The target is a nucleotide pyrophosphohydrolase from Bacillota.

Target sequence: MDIKELLIMQKSFDRYLAAKQIGQSDNEKLDEWNRSVLDKKLLALSVEVGELANATRCFKYWSTKEDEGKERILDEFADVLHFLLSVANSLQFTSEDIEHAYIRKHSENYRRQAEGY

Starting antibody Fv, with heavy chain (HC) and light chain (LC) each numbered sequentially: VH: QVQLVESGGGVVRPGRSLRLSCAASGFTFSDFLMNWVRQAPGKGLEWVAYILLGSSLIYYRDSVKGRFTISRDDSKNTLYLQMNSLRTEDTAVYYCARLPDYLFLFINEEYSEAVWGLGTTVTVSS VL: DIVMTQSPLSLSVTPGEPASISCRSSQSLVSKHGASPVDWYLQKPGHSPQLLIYGVDFRASGVPDRFSGSGSGTEYTLKISRVEAEDVGVYYCMQKTGLTYTFGQGTKLEIK

Predicted starting complex, target first:
């Protein structure tokens, strides 16, 4: 499963949630609603990053059993990923856009390290 | 016409094996998550297993895990269930089913539809 | 595995009267993202099952509007506003929230 498939699955889920909020509508209206709540999605993403950070501390502090800690941390990581993909869809990024941007940034980061940034 | 046709059922003794097949037609089989669902005589529906498109993820109900293997051949539009170490409690009508797929639910209408076969009967008795 | 418990297990209804079937899950089916993947199926005598409701409250194509679904958390309900003779059969709820899927035990609907 690649990032293109993940974006498609996330779009389907976002449409489902939109339909719960505004009623069953054509997909363009559901997508329009999803774009209109980008600010709420960005807030939710920030909250989920905090939840992931907390799970790492909760794992070290609470757990005498490793399975419970890893499973929780992975759940929170998956939540962050879902919201990031939802944001990408609301910004209308394609998988090609994301891949190209990542490669460009990756190359730029190597250049900065070589130059002492 | 969208259609699912099961075959391979029969009467066998405990400990033996059977392989069920499900021939799909009228839709792009390779795009869909596929299920096996069974129903013992006079009993309710019981989910057995599913397989995602591309065979990427496979899940079984606990009672058949390690004994049953679900598989698909997308070039033949066919779903399979290999049933090993059969027990009397595996006696049922086995349905092949395309059910609403919550991964792709709102991509198109096919992902919110259900298609069931007529079932094939498996009887495990001594 | 998530257990789905239906109530009642059988129901005898006068034609034209309403019917209600509930399904309780052993744990909440509402994900952190708000989804509730719950289906309702009808199996008429001698037939394969057919889909009535998906996503808690979305009617499948061709299903009459007298069928409606509702619920959240651990409680889900199928309602039939006016039962007709063709509604006879066994009704099943199904959850698809976890890695494995689970049916309820079924509710048999009969006409008085």
């Amino acid at each position: 499963m690649d990032i293109k498939e993940l974006l498609i699955m996330q779009k389907s889920f976002d449409r489902y949630l939109a339909a719960k909020q505004i009623g069953q509508s054509d997909n363009e209206k559901l997508d329009e609603w999803n774009r209109s709540v980008l600010d709420k999605k960005l807030l939710a993403l920030s909250v989920e990053v905090g939840e992931l950070a907390n799970a790492t501390r909760c794992f070290k502090y609470w757990s005498t059993k490793e399975d419970e800690g890893k499973e929780r941390i992975l759940d929170e990581f998956a939540d962050v990923l879902h919201f990031l993909l939802s944001v990408a869809n609301s910004l209308q990024f394609t998988s090609e856009d994301i891949e190209h941007a990542y490669i460009r940034k990756h190359s730029e980061n190597y250049r900065r390290q070589a130059e002492g940034y | 016409q969208v259609q699912l046709v099961e075959s391979g059922g029969g009467v066998v003794r405990p400990g033996r094996s059977l392989r069920l097949s499900c021939a799909a037609s009228g839709f792009t089989f390779s795009d869909f998550l596929m299920n096996w669902v069974r129903q013992a005589p006079g009993k309710g529906l019981e989910w057995v297993a599913y397989i995602l498109l591309g065979s990427s993820l496979i899940y079984y109900r606990d009672s058949v895990k390690g004994r049953f293997t679900i598989s698909r051949d997308d070039s033949k539009n066919t779903l399979y269930l290999q049933m090993n170490s059969l027990r009397t409690e595996d006696t049922a009508v086995y349905y092949c089913a395309r059910l609403p797929d919550y991964l792709f639910l709102f991509i198109n209408e096919e992902y919110s539809e259900a298609v069931w076969g007529l079932g094939t009967t498996v009887t495990v008795s001594s | 595995d998530i257990v789905m418990t239906q109530s009642p297990l059988s129901l005898s209804v006068t034609p034209g009267e309403p019917a209600s079937i509930s399904c309780r899950s052993s744990q909440s089916l509402v994900s952190k993202h708000g989804a509730s993947p719950v289906d309702w199926y009808l199996q008429k005598p001698g037939h394969s099952p057919q889909l009535l409701i998906y996503g808690v409250d979305f009617r499948a194509s061709g299903v009459p509007d007298r069928f409606s679904g509702s619920g959240s958390g651990t409680e889900y309900t199928l309602k039939i506003s006016r039962v007709e003779a063709e509604d006879v059969g066994v009704y099943y709820c199904m959850q698809k929230t976890g890695l494995t899927y689970t049916f309820g035990q079924g509710t048999k609907l009969e006409i008085k």

All structures and outcomes here are computational predictions, not laboratory measurements.

## Mutant 1: LC A35S

Engineered into the starting design, our first baseline, the LC A35S mutation preserves predicted binding. The alanine, in CDR-L1, rests against target F13 and Y16, whereas the more polar serine keeps only Y16. The lost contact appears to matter little. Only improvements are carried forward, so the baseline stands.

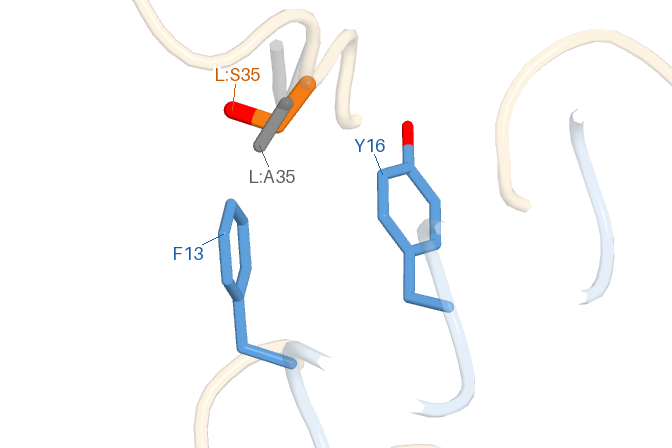
LC A35S beside target F13 and Y16, with the old side chain in gray, the new one in orange and target residues in blue. These views use one predicted model apiece and draw its polar contacts as dashes; the description keeps to bonds found in a majority of the models.

## Mutant 2: HC L53H

Compared with the baseline, the binder carrying HC L53H shows a gain in predicted affinity. The leucine in CDR-H2 only grazes target E5, but histidine packs against this glutamate and hydrogen bonds to it. HC F104 also gains contact with target E5, while LC H33 loses its hydrogen bond to target D79. A hydrogen-bond donor probably suits the acidic neighbor better than a hydrocarbon does. This mutant becomes the baseline.

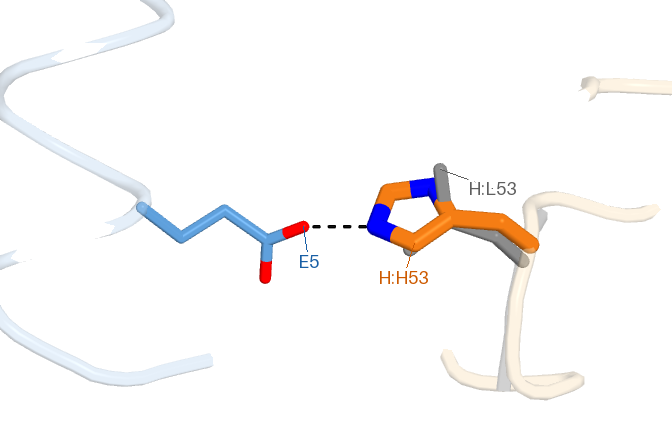
HC L53H beside target E5.

## Mutant 3: HC L105Y+I107V

The modelled interaction between the target and the HC L105Y+I107V mutant suffers. In CDR-H3, tyrosine retains the leucine's backbone hydrogen bond to target S12 and its contact with target Y16. Valine, one carbon smaller than isoleucine, scarcely reaches target I8 and S12, and HC H53 and F104 stop packing against target E5. Looser packing may explain the loss, but neither mutation can be blamed alone. Both are discarded.

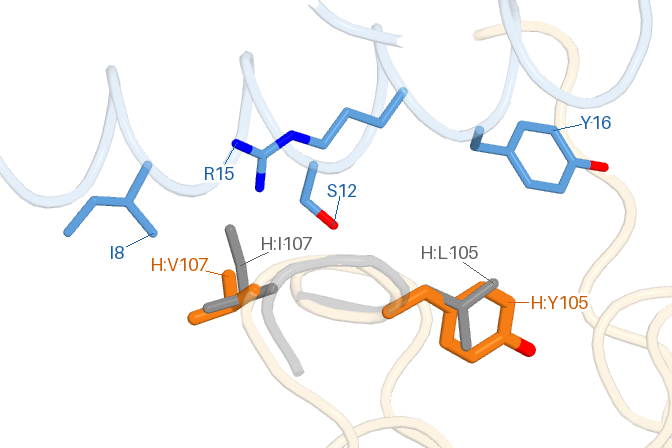
HC L105Y+I107V with target I8, S12, R15 and Y16.

## Mutant 4: HC I107F

Introduced into the baseline, HC I107F loosens predicted binding. Phenylalanine still lies against target I8 and trades packing at target S12 for a backbone hydrogen bond, but HC L105 and F106 lose their own backbone bonds to that serine. The bulky ring may shift the loop along the target helix. Isoleucine stays.

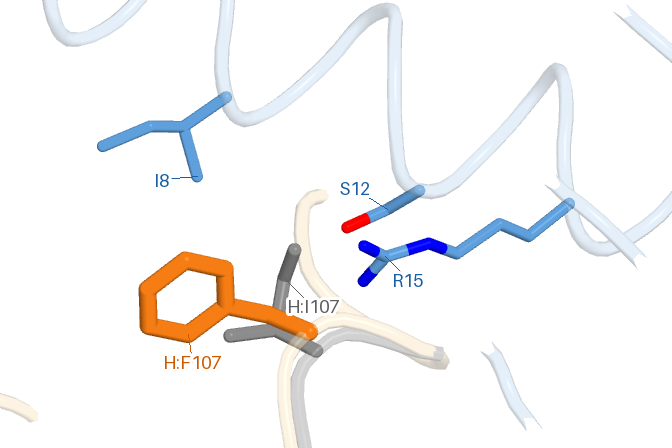
HC I107F with target I8, S12 and R15.

## Mutant 5: HC F104L

Relative to the baseline, HC F104L brings essentially no change in predicted affinity. This CDR-H3 phenylalanine spans target E5, I8 and M9. Leucine covers only M9 but adds a backbone hydrogen bond to target S12. Nearby, HC F106 gains packing against target S12 and HC L105 leaves target Y16. The gains and losses seem to cancel, and phenylalanine is retained.

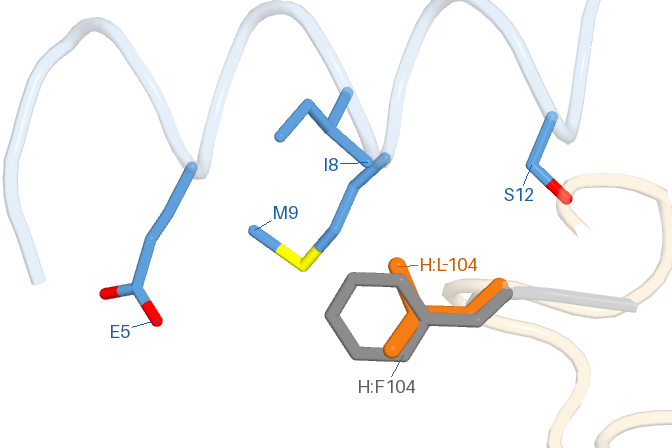
HC F104L with target E5, I8, M9 and S12.

## Mutant 6: HC F104P

The predicted interaction with the HC F104P mutant suffers greatly. No reliable bound structure emerges, so its contacts cannot be read. Proline removes the ring that covers target E5, I8 and M9, but so does the tolerated leucine. Proline's constrained backbone and missing amide hydrogen are therefore likelier causes. The mutation is discarded.

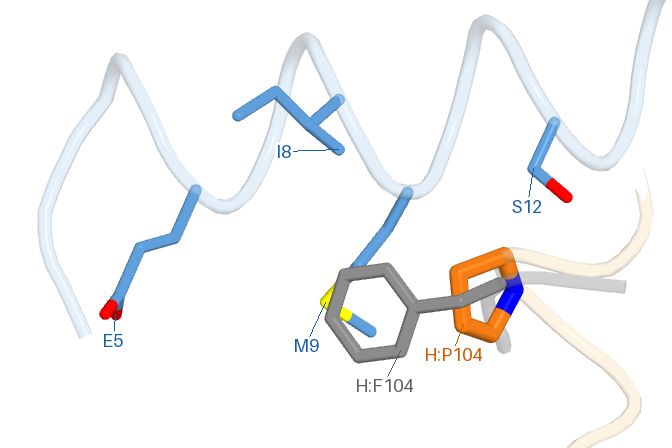
HC F104P with target E5, I8, M9 and S12.

## Mutant 7: LC F58Y

Placed in the baseline, LC F58Y maintains predicted binding. The phenylalanine in CDR-L2 contacts target Y16, A19, K20 and Q24, of which tyrosine keeps only Q24. HC Y102 takes over from HC L105 against target Y16, and LC D57 gains a backbone hydrogen bond to target Q24. These adjustments may offset the lost packing. The baseline is unchanged.

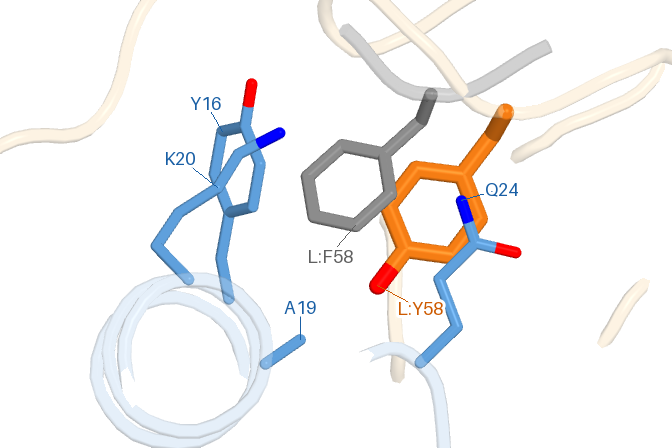
LC F58Y with target Y16, A19, K20 and Q24.

## Mutant 8: LC P37Y+F58E

The binder carrying LC P37Y+F58E shows about the same computed affinity as the baseline. Glutamate exchanges the phenylalanine's broad packing for a salt bridge to target K20. In CDR-L1, tyrosine settles against target Y16, which proline only brushes, while in CDR-H3, HC F106 loses its backbone bond to target S12. One mutation may compensate for the other, but their effects are not separated. Neither is kept.

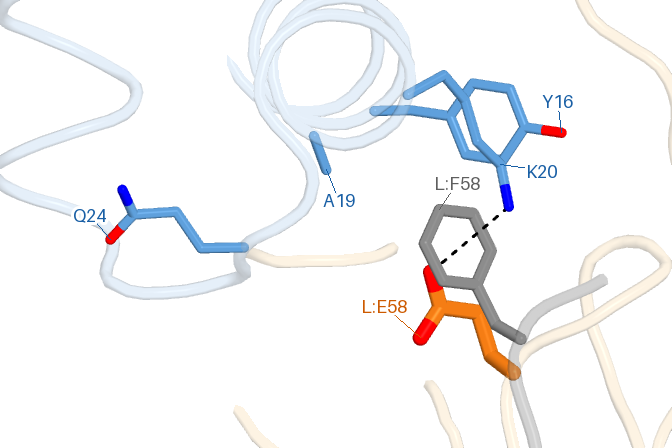
LC F58E with target Y16, A19, K20 and Q24.

## Mutant 9: LC S36E

The modelled interaction is essentially unaffected by LC S36E. Serine and glutamate both make a backbone hydrogen bond to target Y16, which may explain why this CDR-L1 position accepts a longer, charged side chain. HC F106 gains packing against target S12 as HC L105 loses it at target Y16. Serine stays.

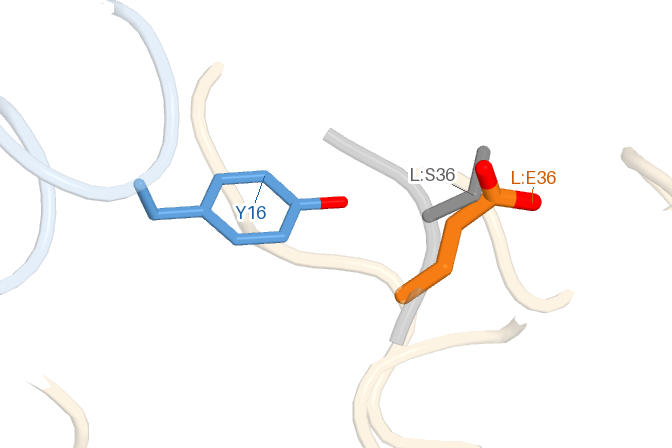
LC S36E beside target Y16.

## Mutant 10: LC K32N

Built into the baseline, LC K32N preserves predicted binding. The CDR-L1 lysine forms salt bridges with target E48, E76 and D79, whereas the short, neutral asparagine merely skims D79. HC L105 also loses contact with target Y16. The contacts do not explain this tolerance, although salt bridges often repay little more than the cost of removing water from their charges. Lysine is retained.

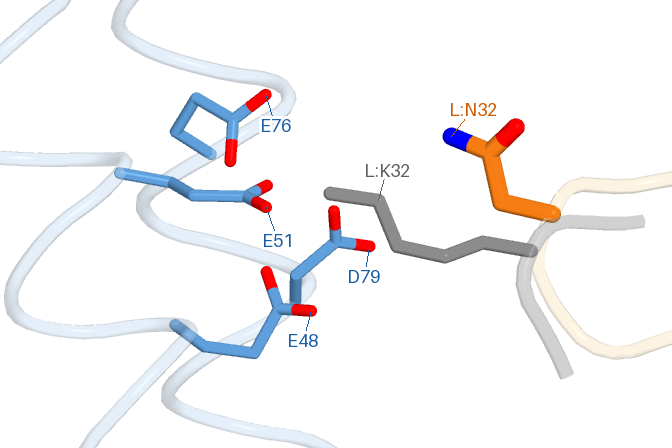
LC K32N with target E48, E51, E76 and D79.

## Mutant 11: HC L105H

Against the baseline, the binder carrying HC L105H shows a loss of predicted affinity. Leucine packs against target Y16 and makes a backbone bond to target S12, but the histidine mutant cannot be placed with confidence. Several neutral mutants lose the same packing, so the trouble may lie in fitting a polar ring into this part of CDR-H3. The mutation is dropped.

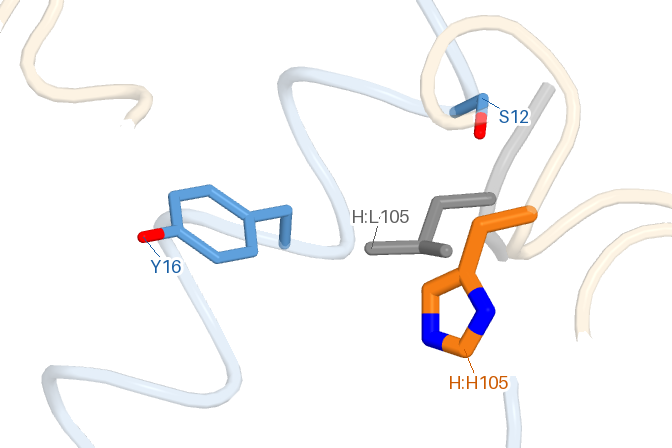
HC L105H with target S12 and Y16.

## Mutant 12: LC G55V

The computed interaction with the LC G55V mutant is about the same as the baseline's. In CDR-L2, the glycine's backbone hydrogen bond to target K20 gives way to valine packing against target Y16. HC F106 gains packing at target S12, while HC F104, HC L105 and LC K32 lose contacts with target E5, Y16 and E48, respectively. The new packing may balance these losses. Glycine stays.

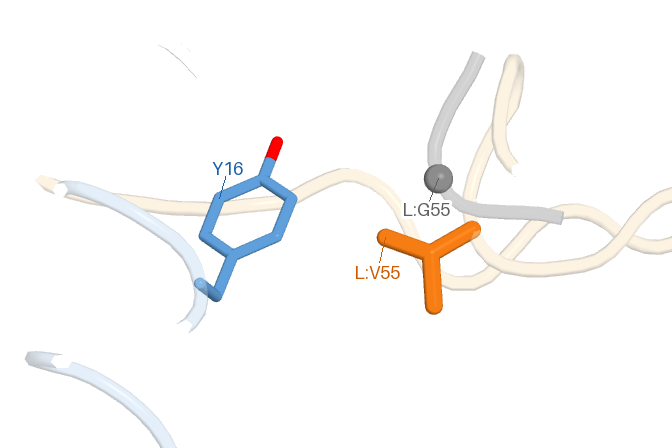
LC G55V beside target Y16.

## Mutant 13: HC L105V

Engineered into the baseline, HC L105V tightens predicted binding. Valine keeps the backbone hydrogen bond to target S12 and gives up contact with target Y16. Its neighbor HC F106 now packs against target S12, though it loses a backbone bond to target N27. Similar packing shifts occur in neutral mutants, so contacts alone do not explain the gain. A compact, beta-branched residue may support the loop's shape better than leucine or a ring. This mutant becomes the baseline.

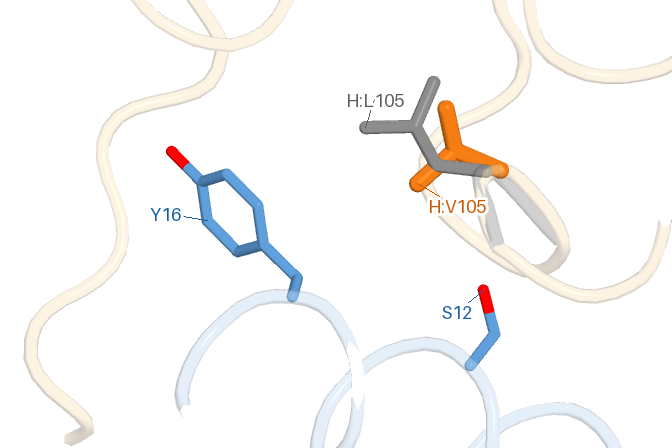
HC L105V with target S12 and Y16.

## Mutant 14: HC H53Y + LC H33W

Compared with the new baseline, HC H53Y + LC H33W shows lower predicted affinity. Tryptophan in CDR-L1 adds target L17 to the histidine's contacts with target F13 and F83. Tyrosine, however, loses the hold on target E5, and LC K32 loses its salt bridge to target E76 and its packing against target D79. Releasing target E5 is a plausible cause, though either mutation could contribute. Both are discarded.

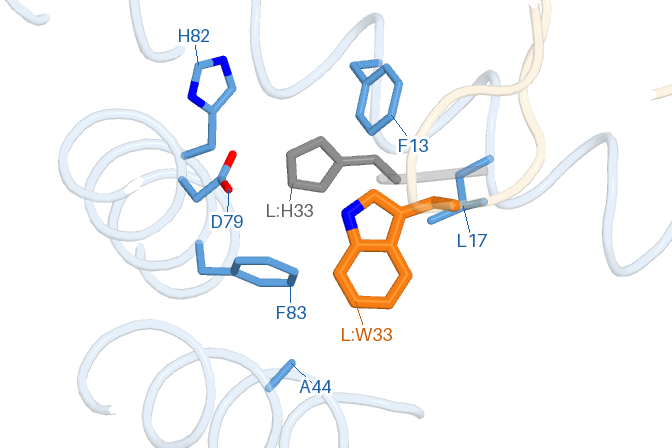
LC H33W with target F13, L17, A44, D79, H82 and F83.

## Mutant 15: LC F58H

The modelled interaction with the LC F58H mutant suffers severely. A smaller, polar ring replaces the one covering target Y16, A19, K20 and Q24, and the resulting complex is too uncertain to interpret. Lost packing is an incomplete explanation, since tyrosine is tolerated here, as is glutamate alongside LC P37Y. Phenylalanine stays.

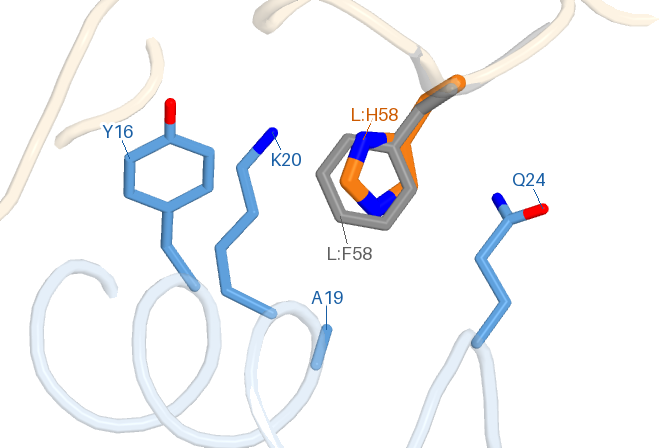
LC F58H, laid onto the earlier design's pose, with target Y16, A19, K20 and Q24.

## Mutant 16: HC H53Q

Introduced into the baseline, HC H53Q weakens predicted binding. Glutamine can donate hydrogen bonds, yet it makes no lasting contact with the target. LC K32 also loses its salt bridge to target E76. Because leucine and tyrosine likewise fail to engage target E5, histidine's shape probably matters as well as its polarity. Histidine is retained.

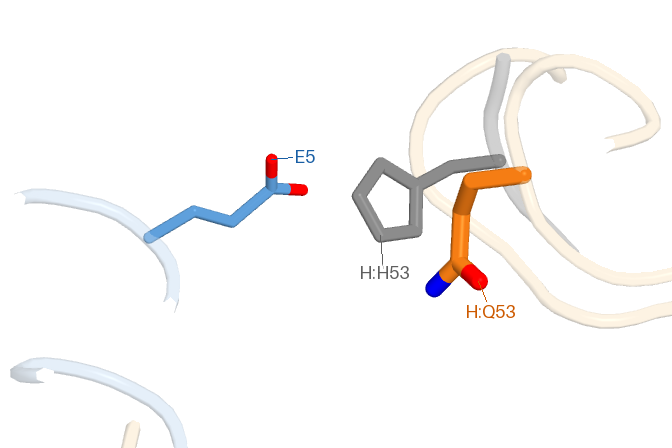
HC H53Q beside target E5.

## Mutant 17: HC L103N + LC P37V

Relative to the baseline, the binder carrying HC L103N + LC P37V shows a large gain in predicted affinity. Asparagine in CDR-H3 lies against target M9 as leucine does, and valine in CDR-L1, like proline, hardly reaches target Y16. Elsewhere, HC Y102 gains packing against target Y16, but that also happens in the neutral LC F58Y mutant. The contacts thus leave the size of the gain unexplained. Altered loop flexibility may contribute, and neither mutation can be credited alone. Both are carried forward.

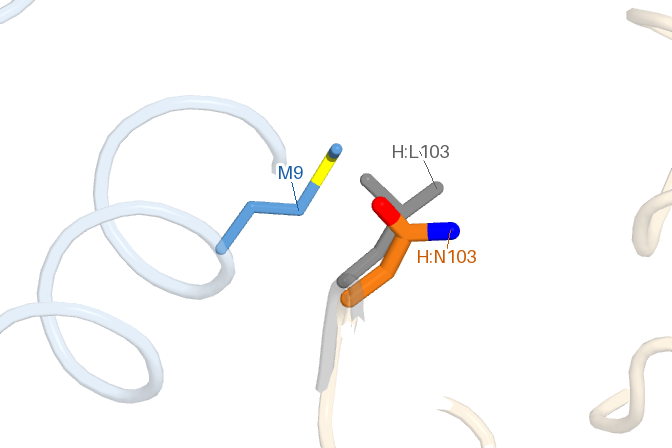
HC L103N beside target M9.

## The resulting design

The best design combines HC L53H+L103N+L105V with LC P37V and is predicted to bind far better than the start.

Final sequence: VH: QVQLVESGGGVVRPGRSLRLSCAASGFTFSDFLMNWVRQAPGKGLEWVAYILHGSSLIYYRDSVKGRFTISRDDSKNTLYLQMNSLRTEDTAVYYCARLPDYNFVFINEEYSEAVWGLGTTVTVSS VL: DIVMTQSPLSLSVTPGEPASISCRSSQSLVSKHGASVVDWYLQKPGHSPQLLIYGVDFRASGVPDRFSGSGSGTEYTLKISRVEAEDVGVYYCMQKTGLTYTFGQGTKLEIK

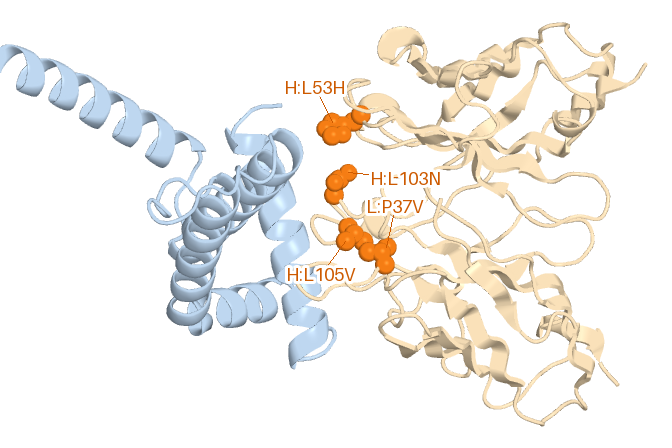
The whole final complex, with the target in pale blue, the binder in pale orange and side chains that differ from the start as orange spheres.

The predictions favor a CDR-H3 that fits closely against the target's helical surface from E5 to A19. Hydrophobic side chains at HC 104, 106 and 107 supply much of the packing, and HC V105 and F106 make backbone hydrogen bonds to target S12. HC 104 accepts phenylalanine or leucine, HC 105 does best with compact valine, and HC 107 prefers isoleucine to phenylalanine. Beside this loop, histidine at HC 53 is the best partner tried for target E5. Asparagine at HC 103 and valine at LC 37 are favored as a pair.

In the final model, HC Y102, HC F106, LC A35 and LC F58 surround target Y16. LC H33 rests against target F83, LC D57 pairs with target K20, and the framework residue LC Y54 hydrogen bonds to target Q24. Phenylalanine or tyrosine serves at LC 58. The substitutions tried at LC 32, 35, 36 and 55 make little difference, even when salt bridges are lost.

The predictions most strongly disfavor proline at HC 104 and histidine at LC 58. They also argue against histidine at HC 105, a bulky ring at HC 107, and giving up the histidine at HC 53.